Substitutions in a minibinder against GDP-mannose pyrophosphatase

Target, GDP-mannose pyrophosphatase from the Bacteroidota/Chlorobiota group: MKSSWKKLSTEILHRNNWWSYFIDRFNGVGNDISKTREYHYVHTNGSSLIIPVNNDGKIILVKQYRYLNKKFSIEFPCGGVKDDHTFIETADLELQEETKFKSSQLIKIGGFNPFNGVTDEICNVFIATKLSDSFLESDDTEELEVHFYYPDEINQLISSGEIWDGMTIAAWGIAKDYFQLK

Starting binder, 72 residues: MTDEEIRARYERNKAEAEAVAREFAEAGDEENRSDAEGLIGMVEQQLRTGVQSPERAARALRVVPDVMRRRQ

The two are predicted to dock like this:
């Protein structure tokens, strides 16, 4: 909030298992002392997104059906952070659950807000190396297909629109200099 | 650029990236040291497997100090 506003309260208008709807309320200060303002937003605990690089130098993405747009989407593995987990713990678990690979080296390379006008969510981006098979049994991996691409192929899939997930495109924008074509 | 010049750039950029990892080690920052070493290791694997040319690997190694020193 700009220095001309004083936050008075936060109210939770709705909560579900994945996010909450908040309103922050403010009064003005100084020349704006008589003004009021609200900010409506989606609150989350954040998310972790994983760019898994296998021993052959291919990158692992998942293909899943996205209900809201009613189409399949090719994406980096990603999941929301639960109250009792850190970003890196989330990255480790989501990688295993979505791809059936585990990593002995997760490297944090950056982060982004997926929709900064609407949510306070920060997504942390990890490169995962030293992959091996995971036997972690978890619940909701039906309909995920695991796909392997060289970095050049990912660039092509983004350019063609086959990759249309904004979080995947943003994460690749952070990561791609490590996989530079020229 | 000749193969010799590319190799020299690669070794120079690798040395700089390794220096960043040592800076974190000297500061007792194990998490960032591990991240820096992981990035170096990843680039080396890409070169070894042929995913990256030597010239592209040299440029990728240059990114490591640029990114990691911001964490200091």
């Amino acid at each position: 909030m700009k220095s001309s506003w004083k936050k008075l309260s936060t109210e939770i208008l709705h909560r579900n298992n994945w996010w909450s709807y908040f309103i922050d309320r403010f009064n003005g200060v100084g020349n704006d002392i008589s003004k009021t303002r609200e900010y409506h937003y989606v609150h989350t605990n954040g998310s972790s997104l994983i760019i898994p690089v296998n021993n052959d130098g291919k990158i692992i993405l998942v293909k899943q059906y996205r209900y809201l747009n009613k189409k399949f989407s090719i994406e980096f593995p990603c999941g929301g952070v639960k109250d009792d987990h850190t970003f890196i713990e989330t990255a480790d678990l989501e990688l295993q659950e979505e791809t059936k690979f585990k990593s002995s080296q997760l490297i944090k390379i950056g982060g982004f807000n997926p929709f900064n006008g609407v949510t306070d969510e920060i997504c942390n981006v990890f490169i995962a190396t030293k992959l091996s098979d995971s036997f972690l049994e978890s619940d909701d991996t039906e309909e995920l297909e695991v796909h392997f691409y060289y970095p050049d192929e990912i660039n092509q899939l983004i350019s063609s629109g086959e990759i249309w997930d904004g979080m995947t495109i943003a994460a690749w924008g952070i990561a791609k200099d490590y996989f530079q074509l020229k | 650029m000749t193969d010799e010049e590319i190799r020299a750039r690669y070794e120079r950029n690798k040395a700089e990236a390794e220096a960043v990892a040592r800076e974190f080690a000297e500061a007792g920052d194990e998490e960032n040291r591990s991240d820096a070493e992981g990035l170096i290791g990843m680039v080396e694997q890409q070169l070894r497997t042929g995913v990256q040319s030597p010239e592209r690997a040299a440029r990728a190694l240059r990114v490591v100090p640029d990114v990691m020193r911001r964490r200091q």

The site combined a strand surface around target I107 and K108, a turn near N55 and G57, and the C-terminal stretch from D177 to K182. The starting binder faced it with helices 2 and 3 and their connecting loop. All structures and effects on binding here were computed, not measured.

Trial 1 made Q46G in helix 2, removing a side chain that lay against target F179. Engineered into the starting design, the first reference, it was predicted to loosen binding. G46 held no lasting contact, and binder V63 left target D177, although hydrogen bonds appeared elsewhere. Lost packing and glycine's low helix propensity may both have contributed.

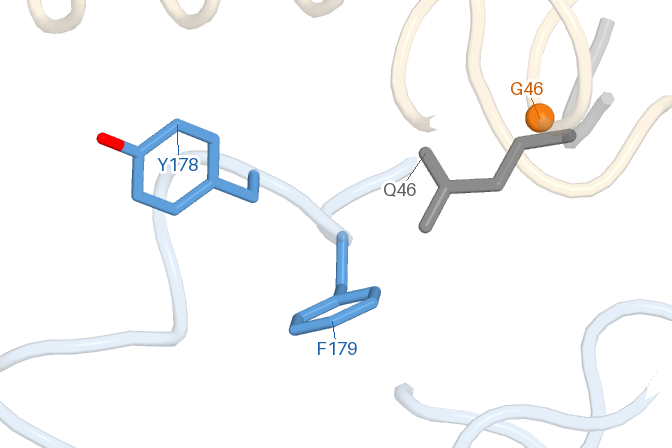
Q46G near target Y178 and F179, with the old side chain in gray, the new residue in orange and target residues in blue. Only one of the repeated predictions is pictured each time, with dashes for its possible hydrogen bonds; some don't hold up in repeat predictions, and the text doesn't count them.

Trial 2 made M42A in helix 2, where methionine touched target I127, T129, Y178 and F179. The variant was expected to leave the binder far less able to bind. It could not be placed reliably on the target, perhaps because alanine was too short to fill this largely hydrophobic patch.

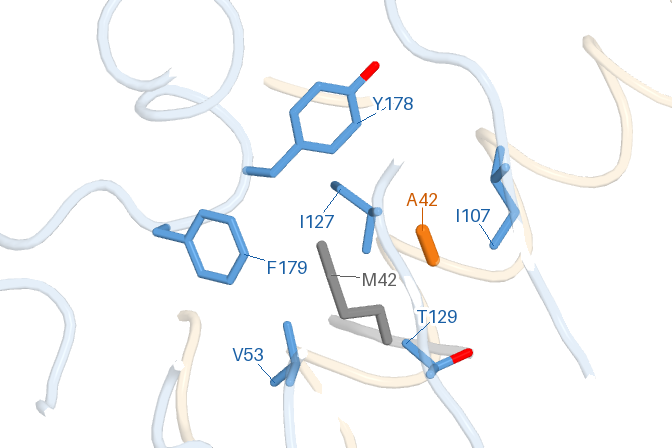
M42A among target I127, T129, Y178 and F179.

Trial 3 made Q45H in helix 2, where glutamine only grazed target N55. After Q45H, the predicted affinity was higher, and the variant became the reference. H45 hydrogen-bonded to the backbone of target N55, and binder R56 to that of target K182. The less flexible histidine may have held a polar group better placed for the turn.

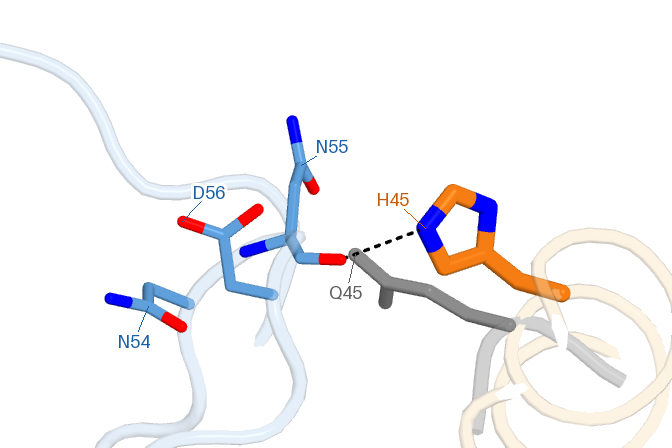
Q45H beside target N54, N55 and D56.

Trial 4 made M68F in helix 3, at a position with no persistent target contact. The calculation flagged an affinity gain, and F68 was carried forward. The ring only brushed target Y178, while binder R71 gained a hydrogen bond to the target I109 backbone and binder M42 lost target I127. So little direct contact suggested an indirect effect, possibly on how helix 3 sat.

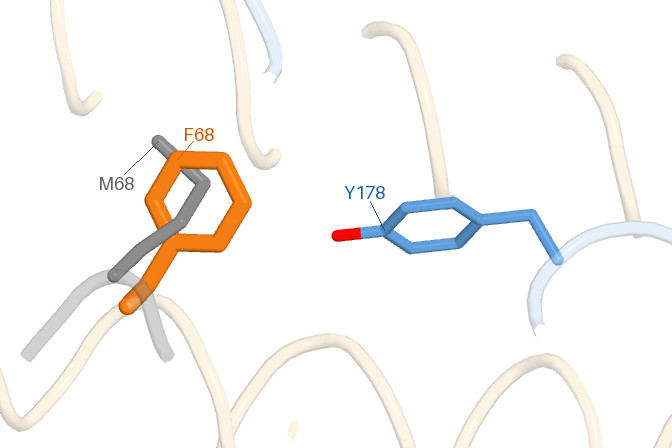
M68F near target Y178.

Trial 5 made Q46F, where glutamine now lightly touched target V53, G57 and F179. Carrying Q46F, the modelled complex appeared far less stable than the reference. No dependable binding arrangement emerged, so contacts could not explain the loss. The ring may have been hard to accommodate in this version of the binder.

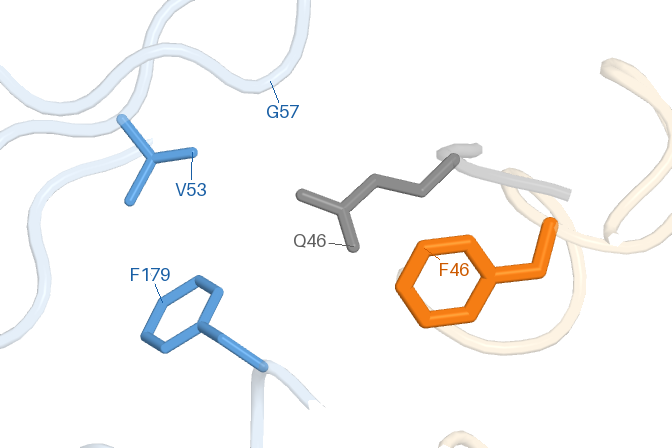
Q46F laid onto the earlier design's pose, near target V53, G57 and F179.

Trial 6 made M42D, replacing the methionine that rested on target T129 and F179. Binding was predicted to be far looser than for the reference, and the binder's placement was uncertain. Like alanine, aspartate removed nonpolar reach, and burying its charge was probably costly too.

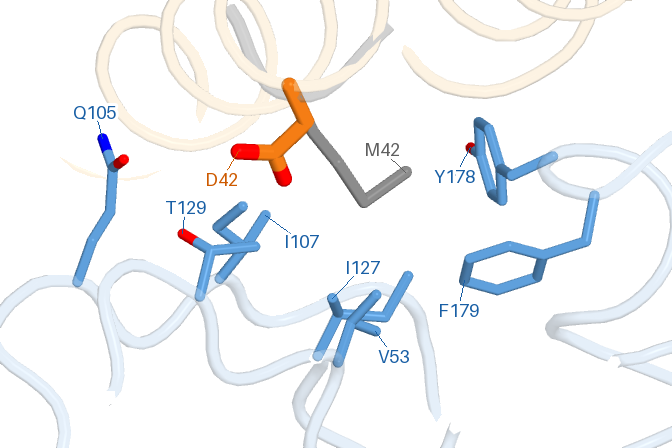
M42D laid onto the earlier design's pose, among target I127, T129, Y178 and F179.

Trial 7 combined D35N/A36V/Q46F in helix 2. D35 lay against target I107 and K108 and hydrogen-bonded to the K108 backbone, A36 had no regular contact, and Q46 skimmed target V53, G57 and F179. Engineered into the reference, the set tightened predicted binding, and all three were kept. N35 preserved the aspartate's contacts, V36 stayed off the target, and F46 settled against target V53 and G57. Binder Q52 gained target L181, while binder V51 lost target G57. Since Q46F alone had fared badly, its effect apparently depended on its companions, but no single substitution could be credited.

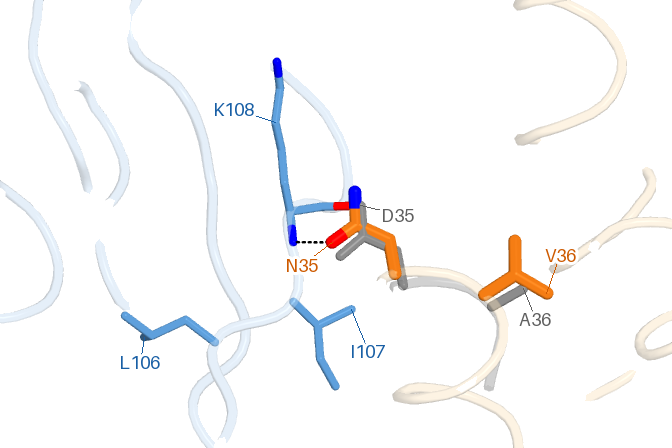
D35N and A36V near target L106, I107 and K108.

Trial 8 made V67T in helix 3, where valine had glancing contact with target I109 and Y178. The variant was expected to bind about as well, and the reference stayed unchanged. T67 hydrogen-bonded to target Y178, a gain perhaps offset by the cost of taking its hydroxyl out of water.

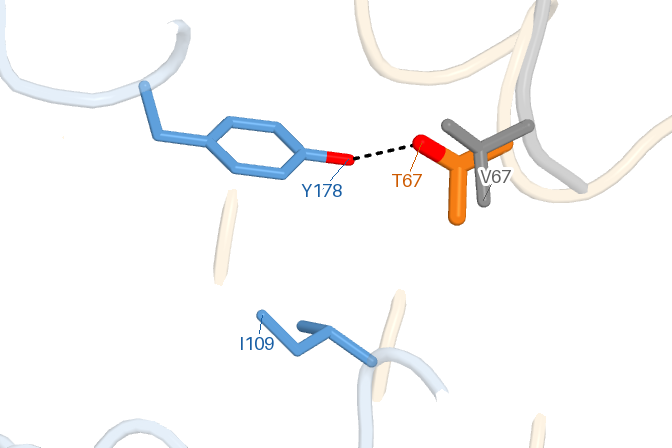
V67T beside target I109 and Y178.

Trial 9 made N35H, where asparagine touched target I107 and K108 and bonded to the K108 backbone. After N35H, the computed affinity was much lower, and no trustworthy pose was found. The bulkier ring probably fitted poorly so close to the strand.

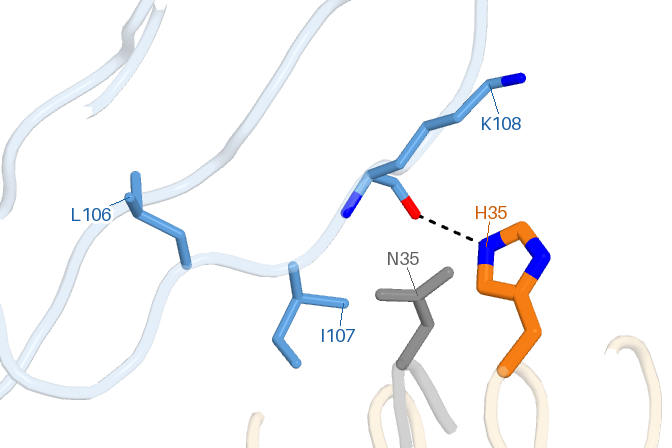
N35H beside target L106, I107 and K108.

Trial 10 made L39Q in helix 2, where leucine nestled against target I107, I109 and Y178. The prediction flagged a large affinity loss. The binding geometry was unresolved, but an amide among these mostly nonpolar side chains would likely have lacked hydrogen-bond partners.

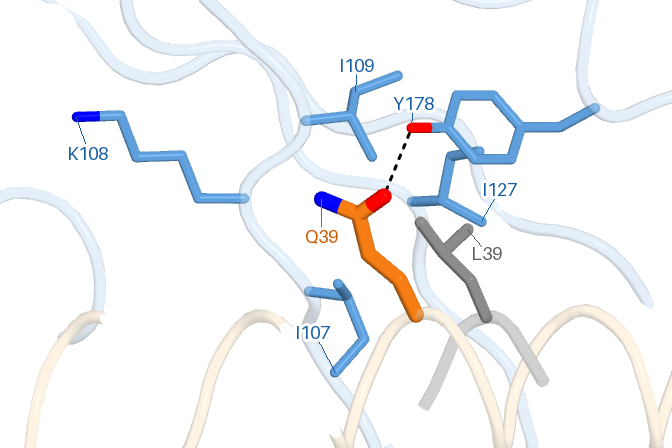
L39Q among target I107, I109, I127 and Y178.

Trial 11 combined N35L/Q52R/R56L. N35 held the target strand at I107 and K108. Loop residue Q52 bonded to the backbones of target Y178 and Q180 and touched L181, and R56 in helix 3 lay along target Q180 and L181. Carrying all three, the modelled complex appeared far less stable than the reference and had no reliable arrangement. Leucine could not supply a side-chain hydrogen bond, and arginine may have overshot the glutamine's partners, but the effects could not be separated.

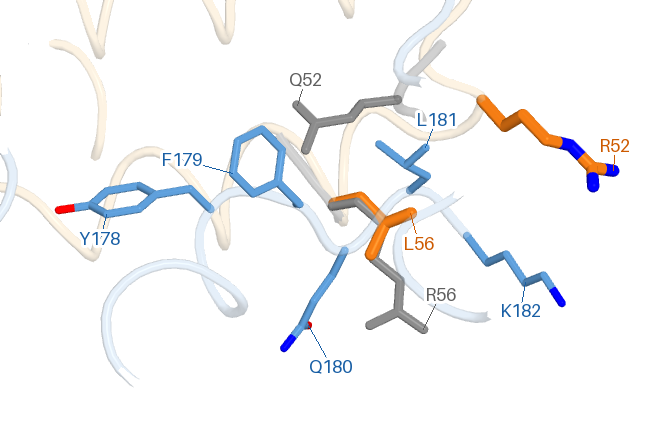
Q52R and R56L laid onto the earlier design's pose, along target Y178 to K182.

Trial 12 made L47Y in helix 2, where leucine made no sustained contact with the target. It was flagged as tighter than the reference in the prediction and was adopted. Y47 also stayed off the target, but binder S53 gained a backbone-to-backbone hydrogen bond with target L181, and the bond from binder H45 to the target N55 backbone reappeared. Tyrosine may have helped position the neighbouring loop, though the contacts did not show how.

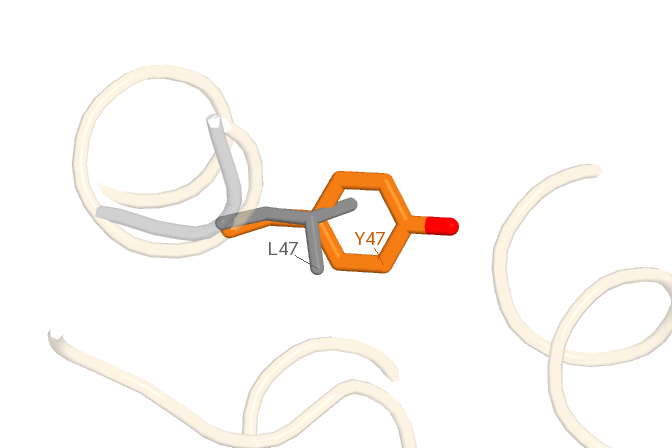
L47Y, with no target residue close enough to be drawn.

Trial 13 made R56W. The arginine ran along target Q180, L181 and K182, hydrogen-bonding to Q180 and the K182 backbone. Engineered into the reference, the substitution greatly loosened predicted binding. W56 bonded to the backbones of target Y178 and F179 and leaned on F179 and L181. Binder F46 picked up target N55, but binder H45 lost it, and binder V51 lost target L181. The rigid ring seemed to make its own contacts at the expense of the wider network.

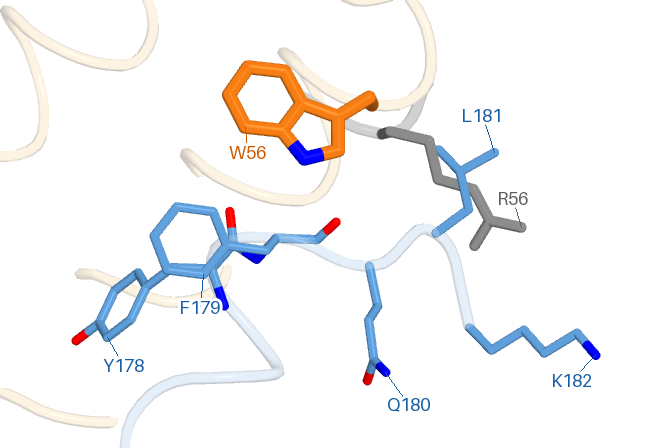
R56W along target Y178 to K182.

Trial 14 made N35Q, lengthening the amide side chain that sat on target I107 and K108. The variant was expected to leave the binder much less able to bind. Q35 kept I107 and the K108 backbone bond, which binder R71 now also made, but no longer packed against K108. Binder L39 lost target I109, and binder V51 and S53 lost their contacts with target L181. One extra methylene may have shifted the binder enough to disturb distant contacts.

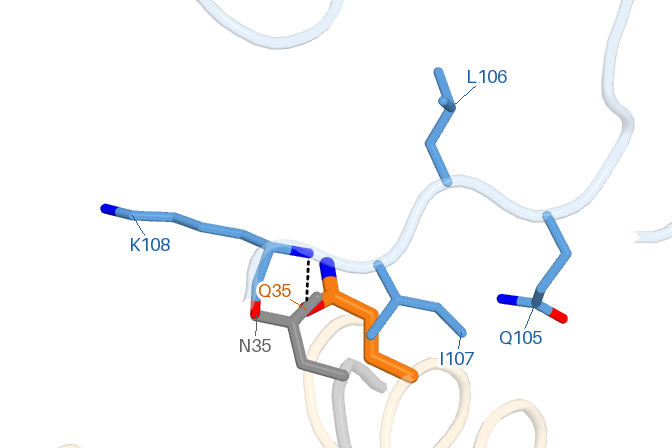
N35Q beside target Q105 to K108.

Trial 15 made G50E in the loop, where glycine just reached target K182. After G50E, the predicted affinity was lower. The E50 backbone hydrogen-bonded to K182, but no salt bridge appeared, and the bonds from binder S53 to target L181 and binder R56 to the target K182 backbone were lost. Glycine may have allowed a loop shape that glutamate disfavored.

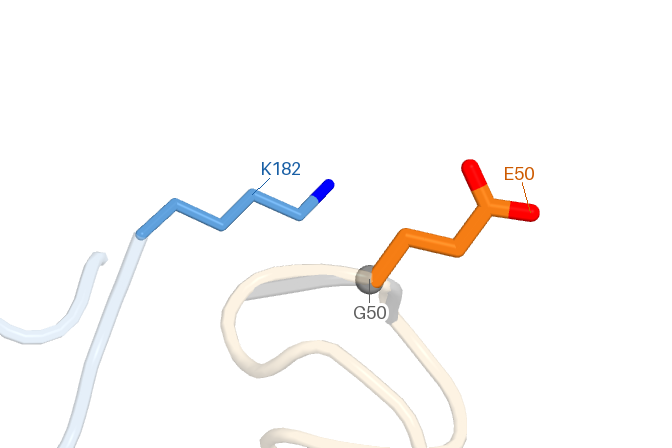
G50E near target K182.

Trial 16 combined L39R/A60V/F68L. L39 sat against target I107, I109 and Y178, A60 in helix 3 rested on target Y178, and F68 grazed target K108 and Y178. The calculation flagged a large affinity loss and gave no credible placement. A charge in the hydrophobic patch was a plausible cause, consistent with L39Q, but the other two substitutions could also have contributed.

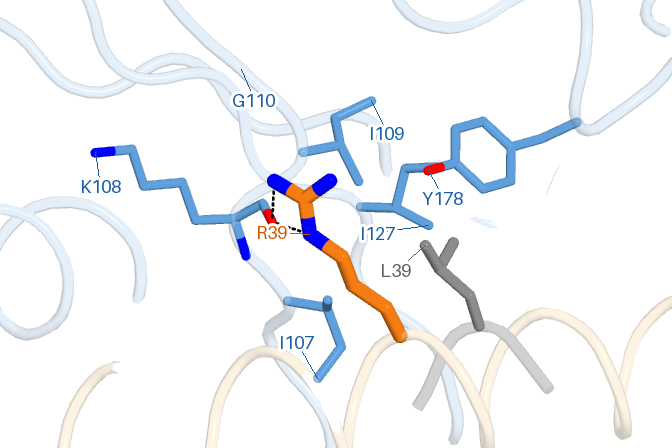
L39R among target I107, I109, I127 and Y178.

The best design came from trial 12, carried D35N/A36V/Q45H/Q46F/L47Y/M68F, and was predicted to bind far better than the start, with a confidently modelled interface. Its sequence was: MTDEEIRARYERNKAEAEAVAREFAEAGDEENRSNVEGLIGMVEHFYRTGVQSPERAARALRVVPDVFRRRQ

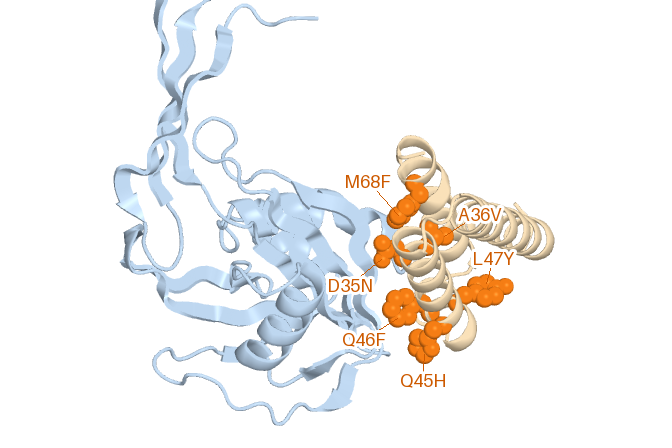
The whole final complex, with the target in pale blue, the binder in pale orange and side chains that differ from the start as orange spheres.

Overall, the predictions favored a hydrophobic centre, with binder L39 against target I107, I109 and Y178, and binder M42 against target T129 and F179. Binder A60 and V63 added small nonpolar contacts to target Y178. Around this centre they favored polar groups that met the target backbone: a compact amide at binder 35 for K108, histidine at 45 for N55, and arginine at 71 for I109. Binder E31 also formed a salt bridge with target K108 in the final model. The target's C-terminal stretch was held by binder V51, Q52, the S53 backbone and a long, flexible R56, with glycine preferred over glutamate at 50.

Aromatic residues at binder 47 and 68 were favored despite little or no direct contact, whereas F46 was favored only alongside D35N/A36V. The predictions argued against polar residues at 39, short or acidic ones at 42, larger ones at 35, glycine at 46 and tryptophan at 56. A new hydrogen bond was not enough to improve predicted binding, particularly when existing contacts were lost with it.